# Nanobody swaps against a peptidylprolyl isomerase from Betaproteobacteria

Target, a peptidylprolyl isomerase (possibly one domain of it): MKIDDDALVSIDVSMSDAQDNLLEKTDAPLTYLHGHGDIFSRIEEELRGKEAGAQVRVQLEPEEAFGDYDPELITLVAVDDLGEGVAVGMKVDGASVGASEGVHTVTDIAEGMAVLDGNHPLAGSALRFEVTVIEVRAATDEEIEAADAVALPDFVRVVEPISRTLH

Starting nanobody (VHH), the first baseline: EVQLVESGGGLVQPGGSLRLSCTTSTSISEFHNMGWYRQAPGKQRELVASIGRRGGAVYADSMKGRFTISRDNARNTVFLEMNNLTTEDTAVYYCNALKKLTPFELVRYWGQGTQVTVSS

Folding the sequences together gives this model.
């Protein structure tokens, strides 16, 4: 079966930086619904018309992936405003502490201040994907309707930011 | 800022019913999915039900037929109707919302939880 809209497609994916250093790879095949924006659009275009066993290599520029790096997304916040137990690497809802909307990472803590970075960790990076098509089948109407409700595979990262509900 | 507020929990007798509500501070159409998880004392948090943007729902196997999840976009609210409750349903029930940032990264938000106690 060839990949087209409303196909359920199982893929193995590896993601590397522009120097071919491996960043992430699937442990088990990732299944997505084709034609619904469930994967990066450039990868979706390259997979269209492919069959099980196909291998695709594609490089995404930052604007096609996690975006350009924006230094204006760096904010300084008092450690006291972040609550107890703040540490480098912690994820914070930026809007809850007066920063821009979106997930921020604490990148440094010094002299009672924390540096919040609202960029994705891979912002500004060109990324190389190697994708192998494992299986292709038609989705049922029920599967299409419930696609967004299904639990996500391990490869897809889920971030849970800390939120301060200050009024 | 994303806030999820649960209501409708409480004490109910075995065989009884409850309807949980989760109201969001933003439009629920912005989320990839929303749902309910629960955590009984000494156990890990487990999925109860999830509902996607198209209205399709997924239920944990033990909940099928007893629980119904639904959404009301106009009220920014997701509901969980729980019927034929047993003492094993006693837990804190958490509203959950999942927002897609990229195909490979999502952000999960949690409510504060609402206690459901099923007891004689």

Both chains are numbered sequentially from their first residue, so antibody numbering schemes do not apply. The structures and binding effects described here were all computed; none was measured. Each round tried one or two swaps on the baseline, the best design so far.

The starting nanobody was modelled against two kinds of surface. Its long CDR3 lay along a largely nonpolar region of the target. There, binder Phe104 sat among target Phe40, Phe129 and Phe155, Leu106 touched Leu152, and Val107 touched Val103 and Pro161. Backbone hydrogen bonds tied this loop to target Arg157 and Val159. Charged groups were mixed in: binder Glu105 met target His120 and Arg157, Arg108 met Glu160, and Lys100 met Asp38. CDR1 and CDR2 covered a more acidic helical edge, where binder His32, Asn33 and Arg53 engaged target Asp148, and Ser50 and Val58 reached Ala149.

## 1. Gly52Asn + Gly56Arg

Round 1 changed two CDR2 glycines, Gly52Asn and Gly56Arg. Together they were predicted to destabilize the complex strongly, and the baseline stayed as it was. Gly52 had only light contact with target Asp148 and Ala149, and Gly56 with Glu145, Ala146 and Ala149. The model gave no trustworthy placement for the new side chains. Added bulk at a close-fitting edge may have been the problem, but the pair does not show which swap mattered.

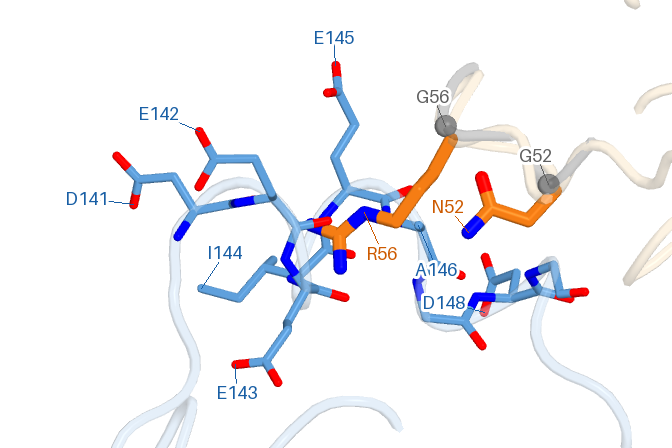
Gly52Asn and Gly56Arg laid onto the earlier design's pose, with the old side chains gray, the new ones orange and target residues including Glu145, Asp148 and Ala149 blue. Throughout, dashed lines are the polar contacts of just the one model drawn; the text counts only contacts that most of the models share.

## 2. Gly56His + Phe104Tyr

Next came Gly56His in CDR2 with Phe104Tyr in CDR3. Predicted affinity decreased sharply, so the baseline was kept. Phe104 had been surrounded by target Phe40, Phe129 and Phe155, with a backbone pairing to Arg157; Gly56 had made only light contacts. No reliable pose came back for the variant. Tyrosine's extra hydroxyl may suit such a greasy pocket poorly, though His56 could equally have been responsible.

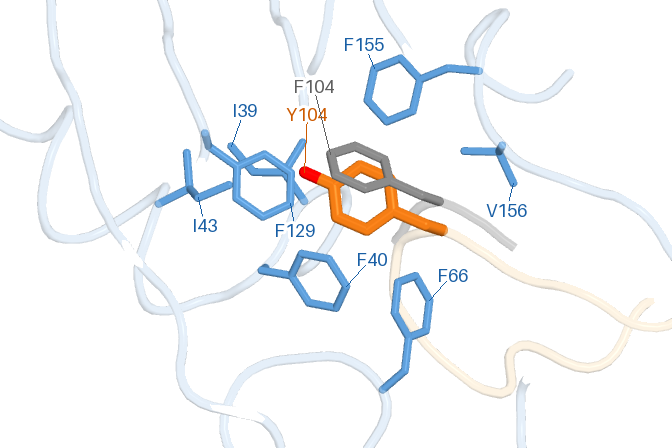
Phe104Tyr beside target Phe40, Phe129 and Phe155.

## 3. Arg108Asn

Arg108Asn was a single swap near the end of CDR3. It underperformed the baseline in silico, by a plain margin, and was not carried forward. Arg108 had formed a salt bridge with target Glu160, rested against Val158 and paired through its backbone with Val159. Asparagine is neutral, so losing the charge attraction to Glu160 may have contributed. The variant's own contacts could not be read with confidence.

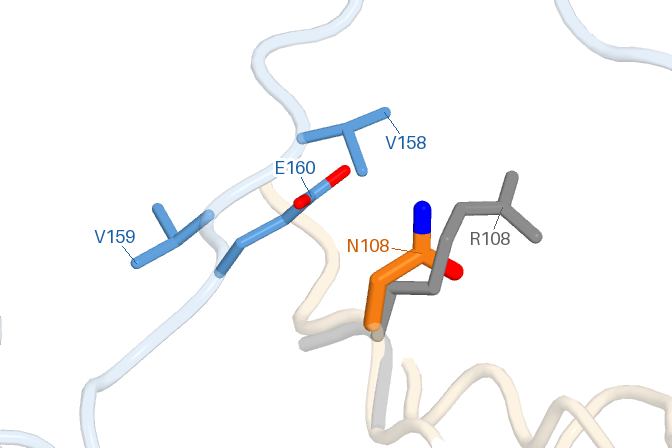
Arg108Asn beside target Val158, Val159 and Glu160.

## 4. Glu105Ser

Round 4 replaced one CDR3 residue, Glu105Ser. The swap was predicted to diminish binding severely, leaving the baseline unchanged. Glu105 had hydrogen-bonded to target His120, formed a salt bridge with Arg157 and touched Val159. Serine is short and uncharged, so it probably could not replace the attraction to Arg157. The prediction did not settle on a dependable pose.

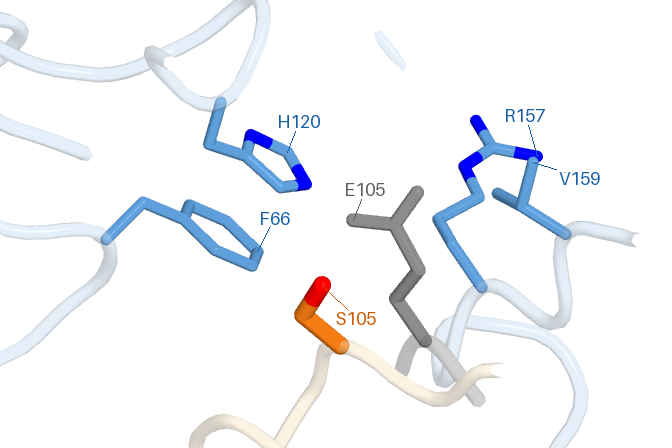
Glu105Ser beside target His120, Arg157 and Val159.

## 5. Gly55Asn + Leu106Phe

This round joined Gly55Asn in CDR2 to Leu106Phe in CDR3. The pair was predicted to stabilize the complex and became the new baseline. Position 55 had no steady target contact before or after. Leu106 had touched target Leu152; Phe106 touched both Leu152 and Val156 and kept its backbone pairing with Arg157 and Val159. The larger nonpolar ring is the likelier source of the gain, although the swaps were never separated. The gain came despite losing the Lys100 salt bridge with target Asp38 and Glu105's contact with Val159.

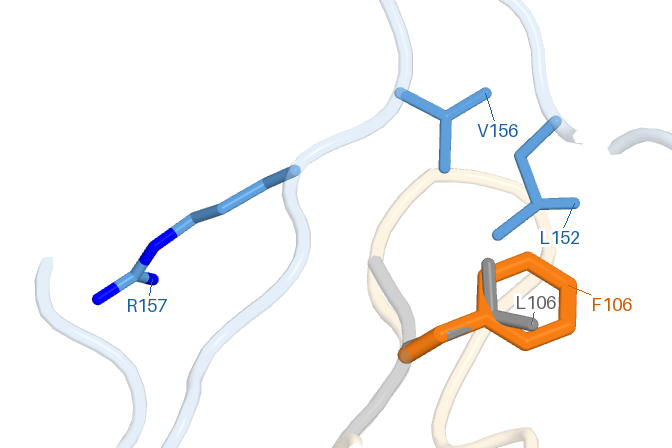
Leu106Phe beside target Leu152, Val156 and Arg157.

## 6. Gly56Met + Thr102Tyr

Gly56Met in CDR2 was tried with Thr102Tyr in CDR3. Predicted affinity fell a long way, and the baseline held. The contact list does not explain this well, because it mostly grew: Met56 lay against target Glu145 and Ala146, Tyr102 touched His120 as well as Phe66, and the backbone of Arg53 gained a hydrogen bond to Asp148. One loss stood out, the backbone pairing between Gly56 and target Glu145. Whether that was decisive is unknown.

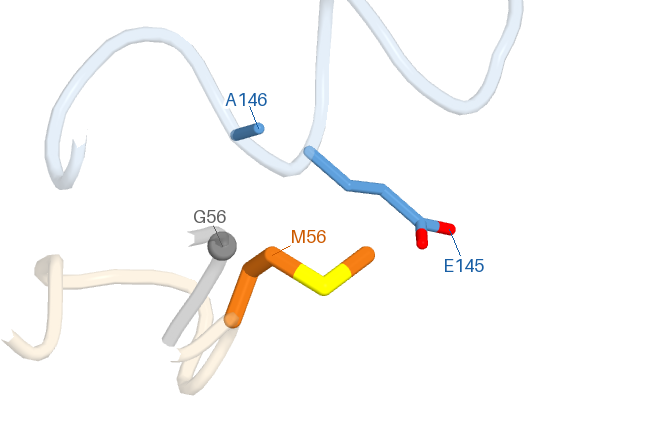
Gly56Met beside target Glu145 and Ala146.

## 7. Asn33Ser + Val107Ala

Round 7 shortened two side chains, with Asn33Ser in CDR1 and Val107Ala in CDR3. The double swap outperformed the baseline in silico and replaced it. On paper it gave things up: Asn33's hydrogen bond to the backbone of target Asp148 was reduced to slight contact, and position 107 kept Pro161 but lost Val103. Elsewhere, binder Leu101 took up contact with Val103, Tyr109 met Pro161, and the backbone of Val2 hydrogen-bonded to Asp93. Smaller side chains may have let neighbors settle closer, but the two effects cannot be divided.

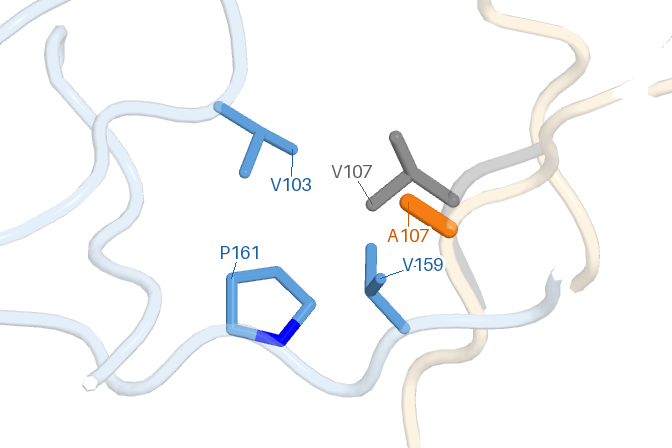
Val107Ala beside target Val103, Val159 and Pro161.

## 8. Leu98Met + Glu105Met

Two CDR3 positions became methionine here, Leu98Met and Glu105Met. The result was a plain drop in predicted affinity, and the baseline was retained. Residue 98 moved its contact from target Leu152 to Val158. Met105 still touched His120 but lost both the hydrogen bond there and the salt bridge with Arg157. A regained salt bridge between binder Arg108 and target Glu160 did not compensate. Removing the negative charge facing Arg157 is a plausible cause, with Leu98Met as a possible contributor.

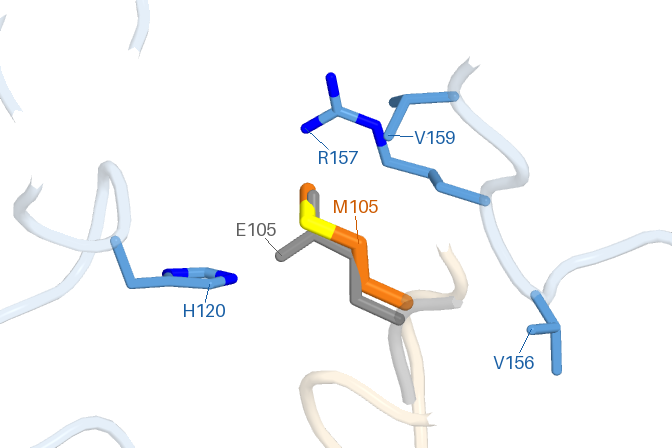
Glu105Met beside target His120, Val156, Arg157 and Val159.

## 9. Arg108Ser

Position 108 came up again, this time as Arg108Ser alone. The swap was predicted to boost binding and was carried forward as the new baseline. By this stage Arg108 was only resting against target Glu160, with no salt bridge listed, so there was less to lose than in round 3. Ser108 dropped that contact and kept the backbone pairing with Val159. The contacts do not show where the gain came from, nor why serine succeeded where asparagine had not; the two were also tested on different baselines.

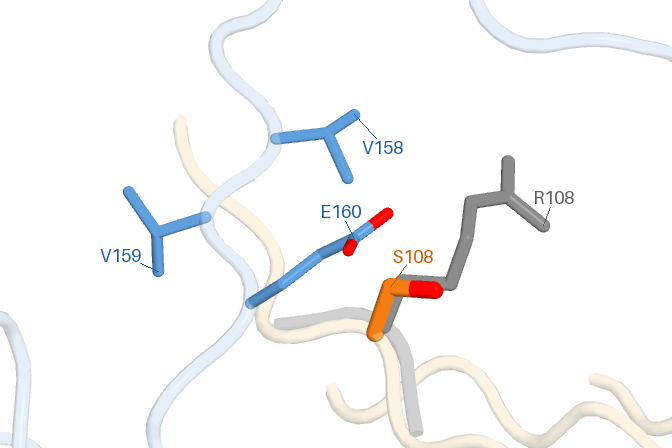
Arg108Ser beside target Val158, Val159 and Glu160.

## 10. Glu105Val

Glu105Val put a nonpolar side chain at the center of CDR3. It was predicted to destabilize the complex strongly, and the baseline stood. Glu105 had hydrogen-bonded to target His120 and lain against Arg157. Val105 made only slight contact with His120, Val156 and Arg157, while neighboring Phe104 lost its contact with Ile39. Valine has neither charge nor polarity to offer Arg157 and His120, which probably explains much of the drop.

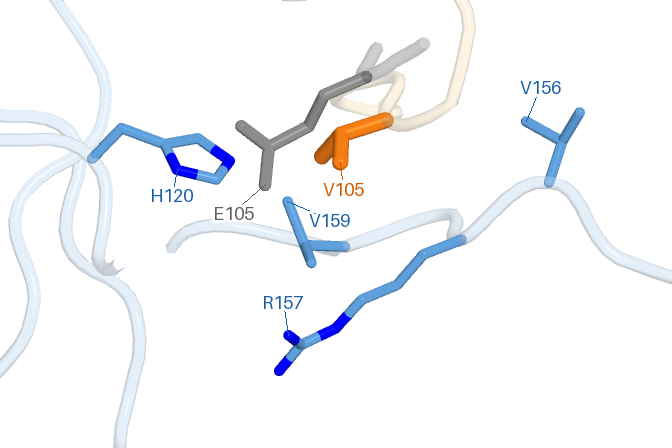
Glu105Val beside target His120, Val156, Arg157 and Val159.

## 11. Gly52Phe + Gly56Asn

Round 11 returned to the CDR2 glycines with Gly52Phe and Gly56Asn. The combination underperformed the baseline by a wide margin in silico and was dropped. Gly52 had lightly touched target Asp148 and Ala149, while Gly56 had paired with Glu145 through its backbone. Where the new residues would sit remained uncertain in the model. A bulky ring at 52 may have crowded the helical edge, but Gly56Asn could share the blame.

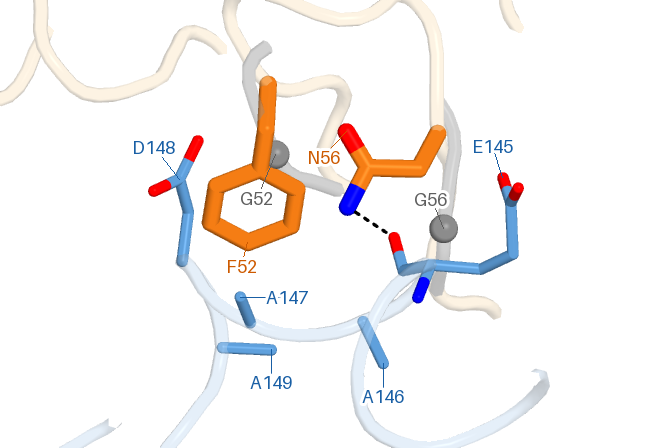
Gly52Phe and Gly56Asn beside target Glu145, Ala146, Asp148 and Ala149.

## 12. Pro103Thr + Phe104Tyr

Adjacent CDR3 residues changed together, Pro103Thr and Phe104Tyr. Binding was predicted to diminish greatly, and the baseline remained. Pro103 had touched target Ile39 and Phe40; Thr103 held no steady contact. Tyr104 kept Ile39, Phe40, Phe155 and the backbone pairing with Arg157 but lost Phe129. Binder Glu1 and Glu105 also lost their contacts with Ser96 and His120. Weaker nonpolar contact fits the result, without showing which swap did more.

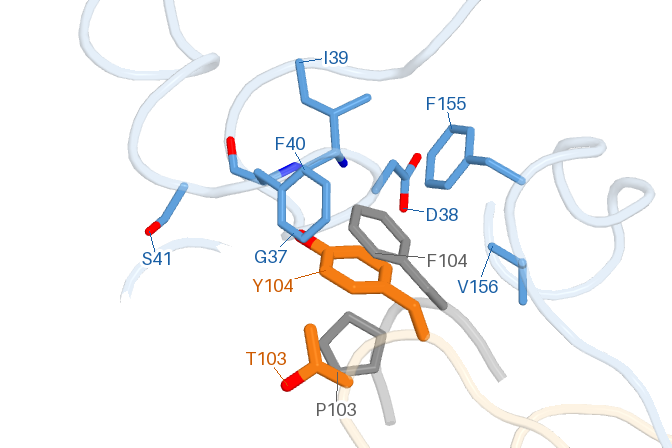
Pro103Thr and Phe104Tyr, with the old binder laid onto the new pose, beside target Ile39, Phe40 and Phe155.

## 13. Leu98Arg

Leu98Arg introduced a positive charge at the start of CDR3. Predicted affinity decreased plainly, so leucine stayed in the baseline. Both the old and new side chains touched target Leu152, so the contact list alone does not account for the loss. Arginine's charge is probably a poorer match than leucine for a nonpolar neighbor.

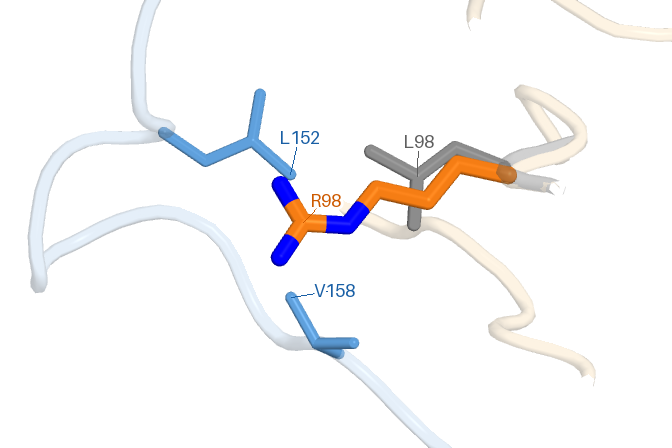
Leu98Arg beside target Leu152 and Val158.

## 14. Glu105Asp + Ser108Val

Glu105Asp and Ser108Val were introduced together in CDR3. The pair was predicted to weaken the complex severely, and the baseline was not replaced. Glu105 had reached target His120 and Arg157, while Ser108 had paired with Val159 through its backbone. No firm pose emerged to show what survived. Aspartate keeps the negative charge but is shorter, so its reach may have been insufficient; Ser108Val remains an untested alternative explanation.

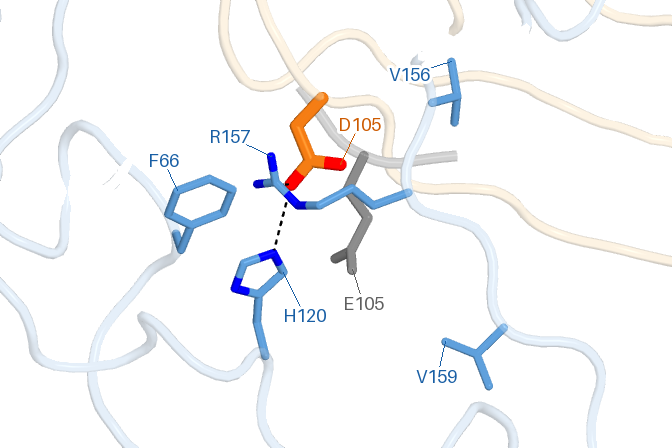
Glu105Asp beside target His120, Val156, Arg157 and Val159.

## 15. Asn55His + Gly56Leu

Round 15 altered neighboring CDR2 residues, Asn55His and Gly56Leu. The model predicted a large loss of affinity, and the baseline was kept. Asn55 had only brushed target Glu145, whereas Gly56 had held a backbone hydrogen bond with it. The variant's placement was too uncertain to compare contacts. The bulk added at 56 may have disturbed that close approach, though His55 cannot be cleared.

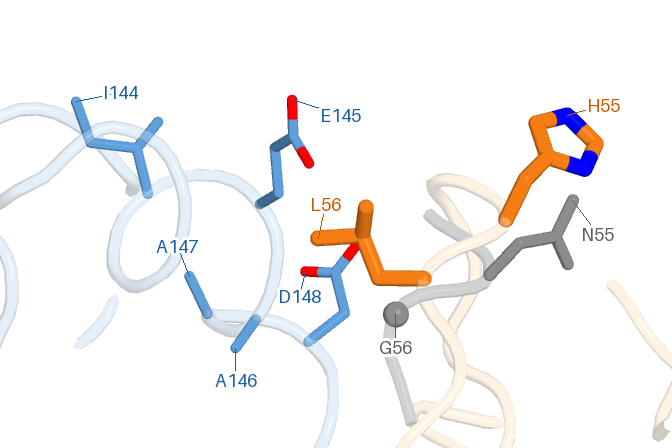
Asn55His and Gly56Leu beside target Glu145, Ala146 and Asp148.

## The final design

The best design was the baseline set in round 9, carrying Asn33Ser, Gly55Asn, Leu106Phe, Val107Ala and Arg108Ser. It was predicted to bind far better than the starting nanobody, with a confidently modelled interface: EVQLVESGGGLVQPGGSLRLSCTTSTSISEFHSMGWYRQAPGKQRELVASIGRRNGAVYADSMKGRFTISRDNARNTVFLEMNNLTTEDTAVYYCNALKKLTPFEFASYWGQGTQVTVSS

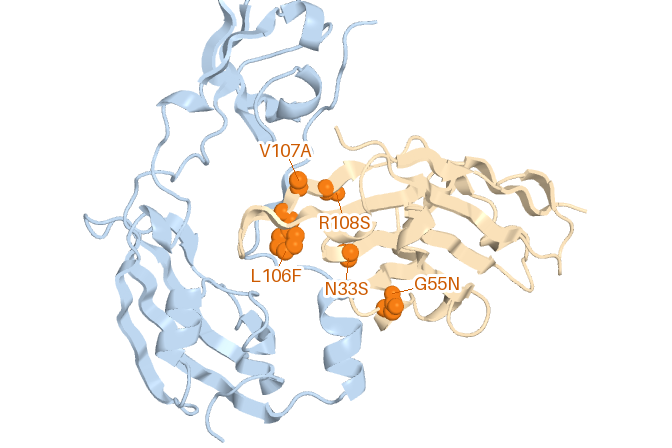
The whole final complex, with the target pale blue, the binder pale orange and the side chains that differ from the start shown as orange spheres.

## What this target wants from a binder

The predictions favor a CDR3 that is mostly nonpolar with one well-placed negative charge. Phe104 belongs among target Ile39, Phe40, Phe129 and Phe155; tyrosine fared badly there twice, though always with a second swap. Phe106 suits Leu152 and Val156, and Leu98 looks preferable to arginine, and probably to methionine, beside Leu152.

Glu105 is the clearest requirement. Serine and valine each failed alone, and methionine and aspartate failed in pairs, which suggests that both charge and length matter near His120 and Arg157. At 107 and 108, small residues worked: alanine was accepted alongside Asn33Ser, and serine improved the prediction by itself. Asparagine at 108 did not, on an earlier baseline.

In CDR2, glycine at 56 is best left alone. Every replacement tried, whether charged, polar or nonpolar, coincided with a large predicted loss, although each had a partner swap. Gly52 deserves similar caution on thinner evidence. Around acidic Asp148, the final model uses His32, Arg53 and Arg54, so polar or positive side chains look suitable there, but none of those three was tested by replacement.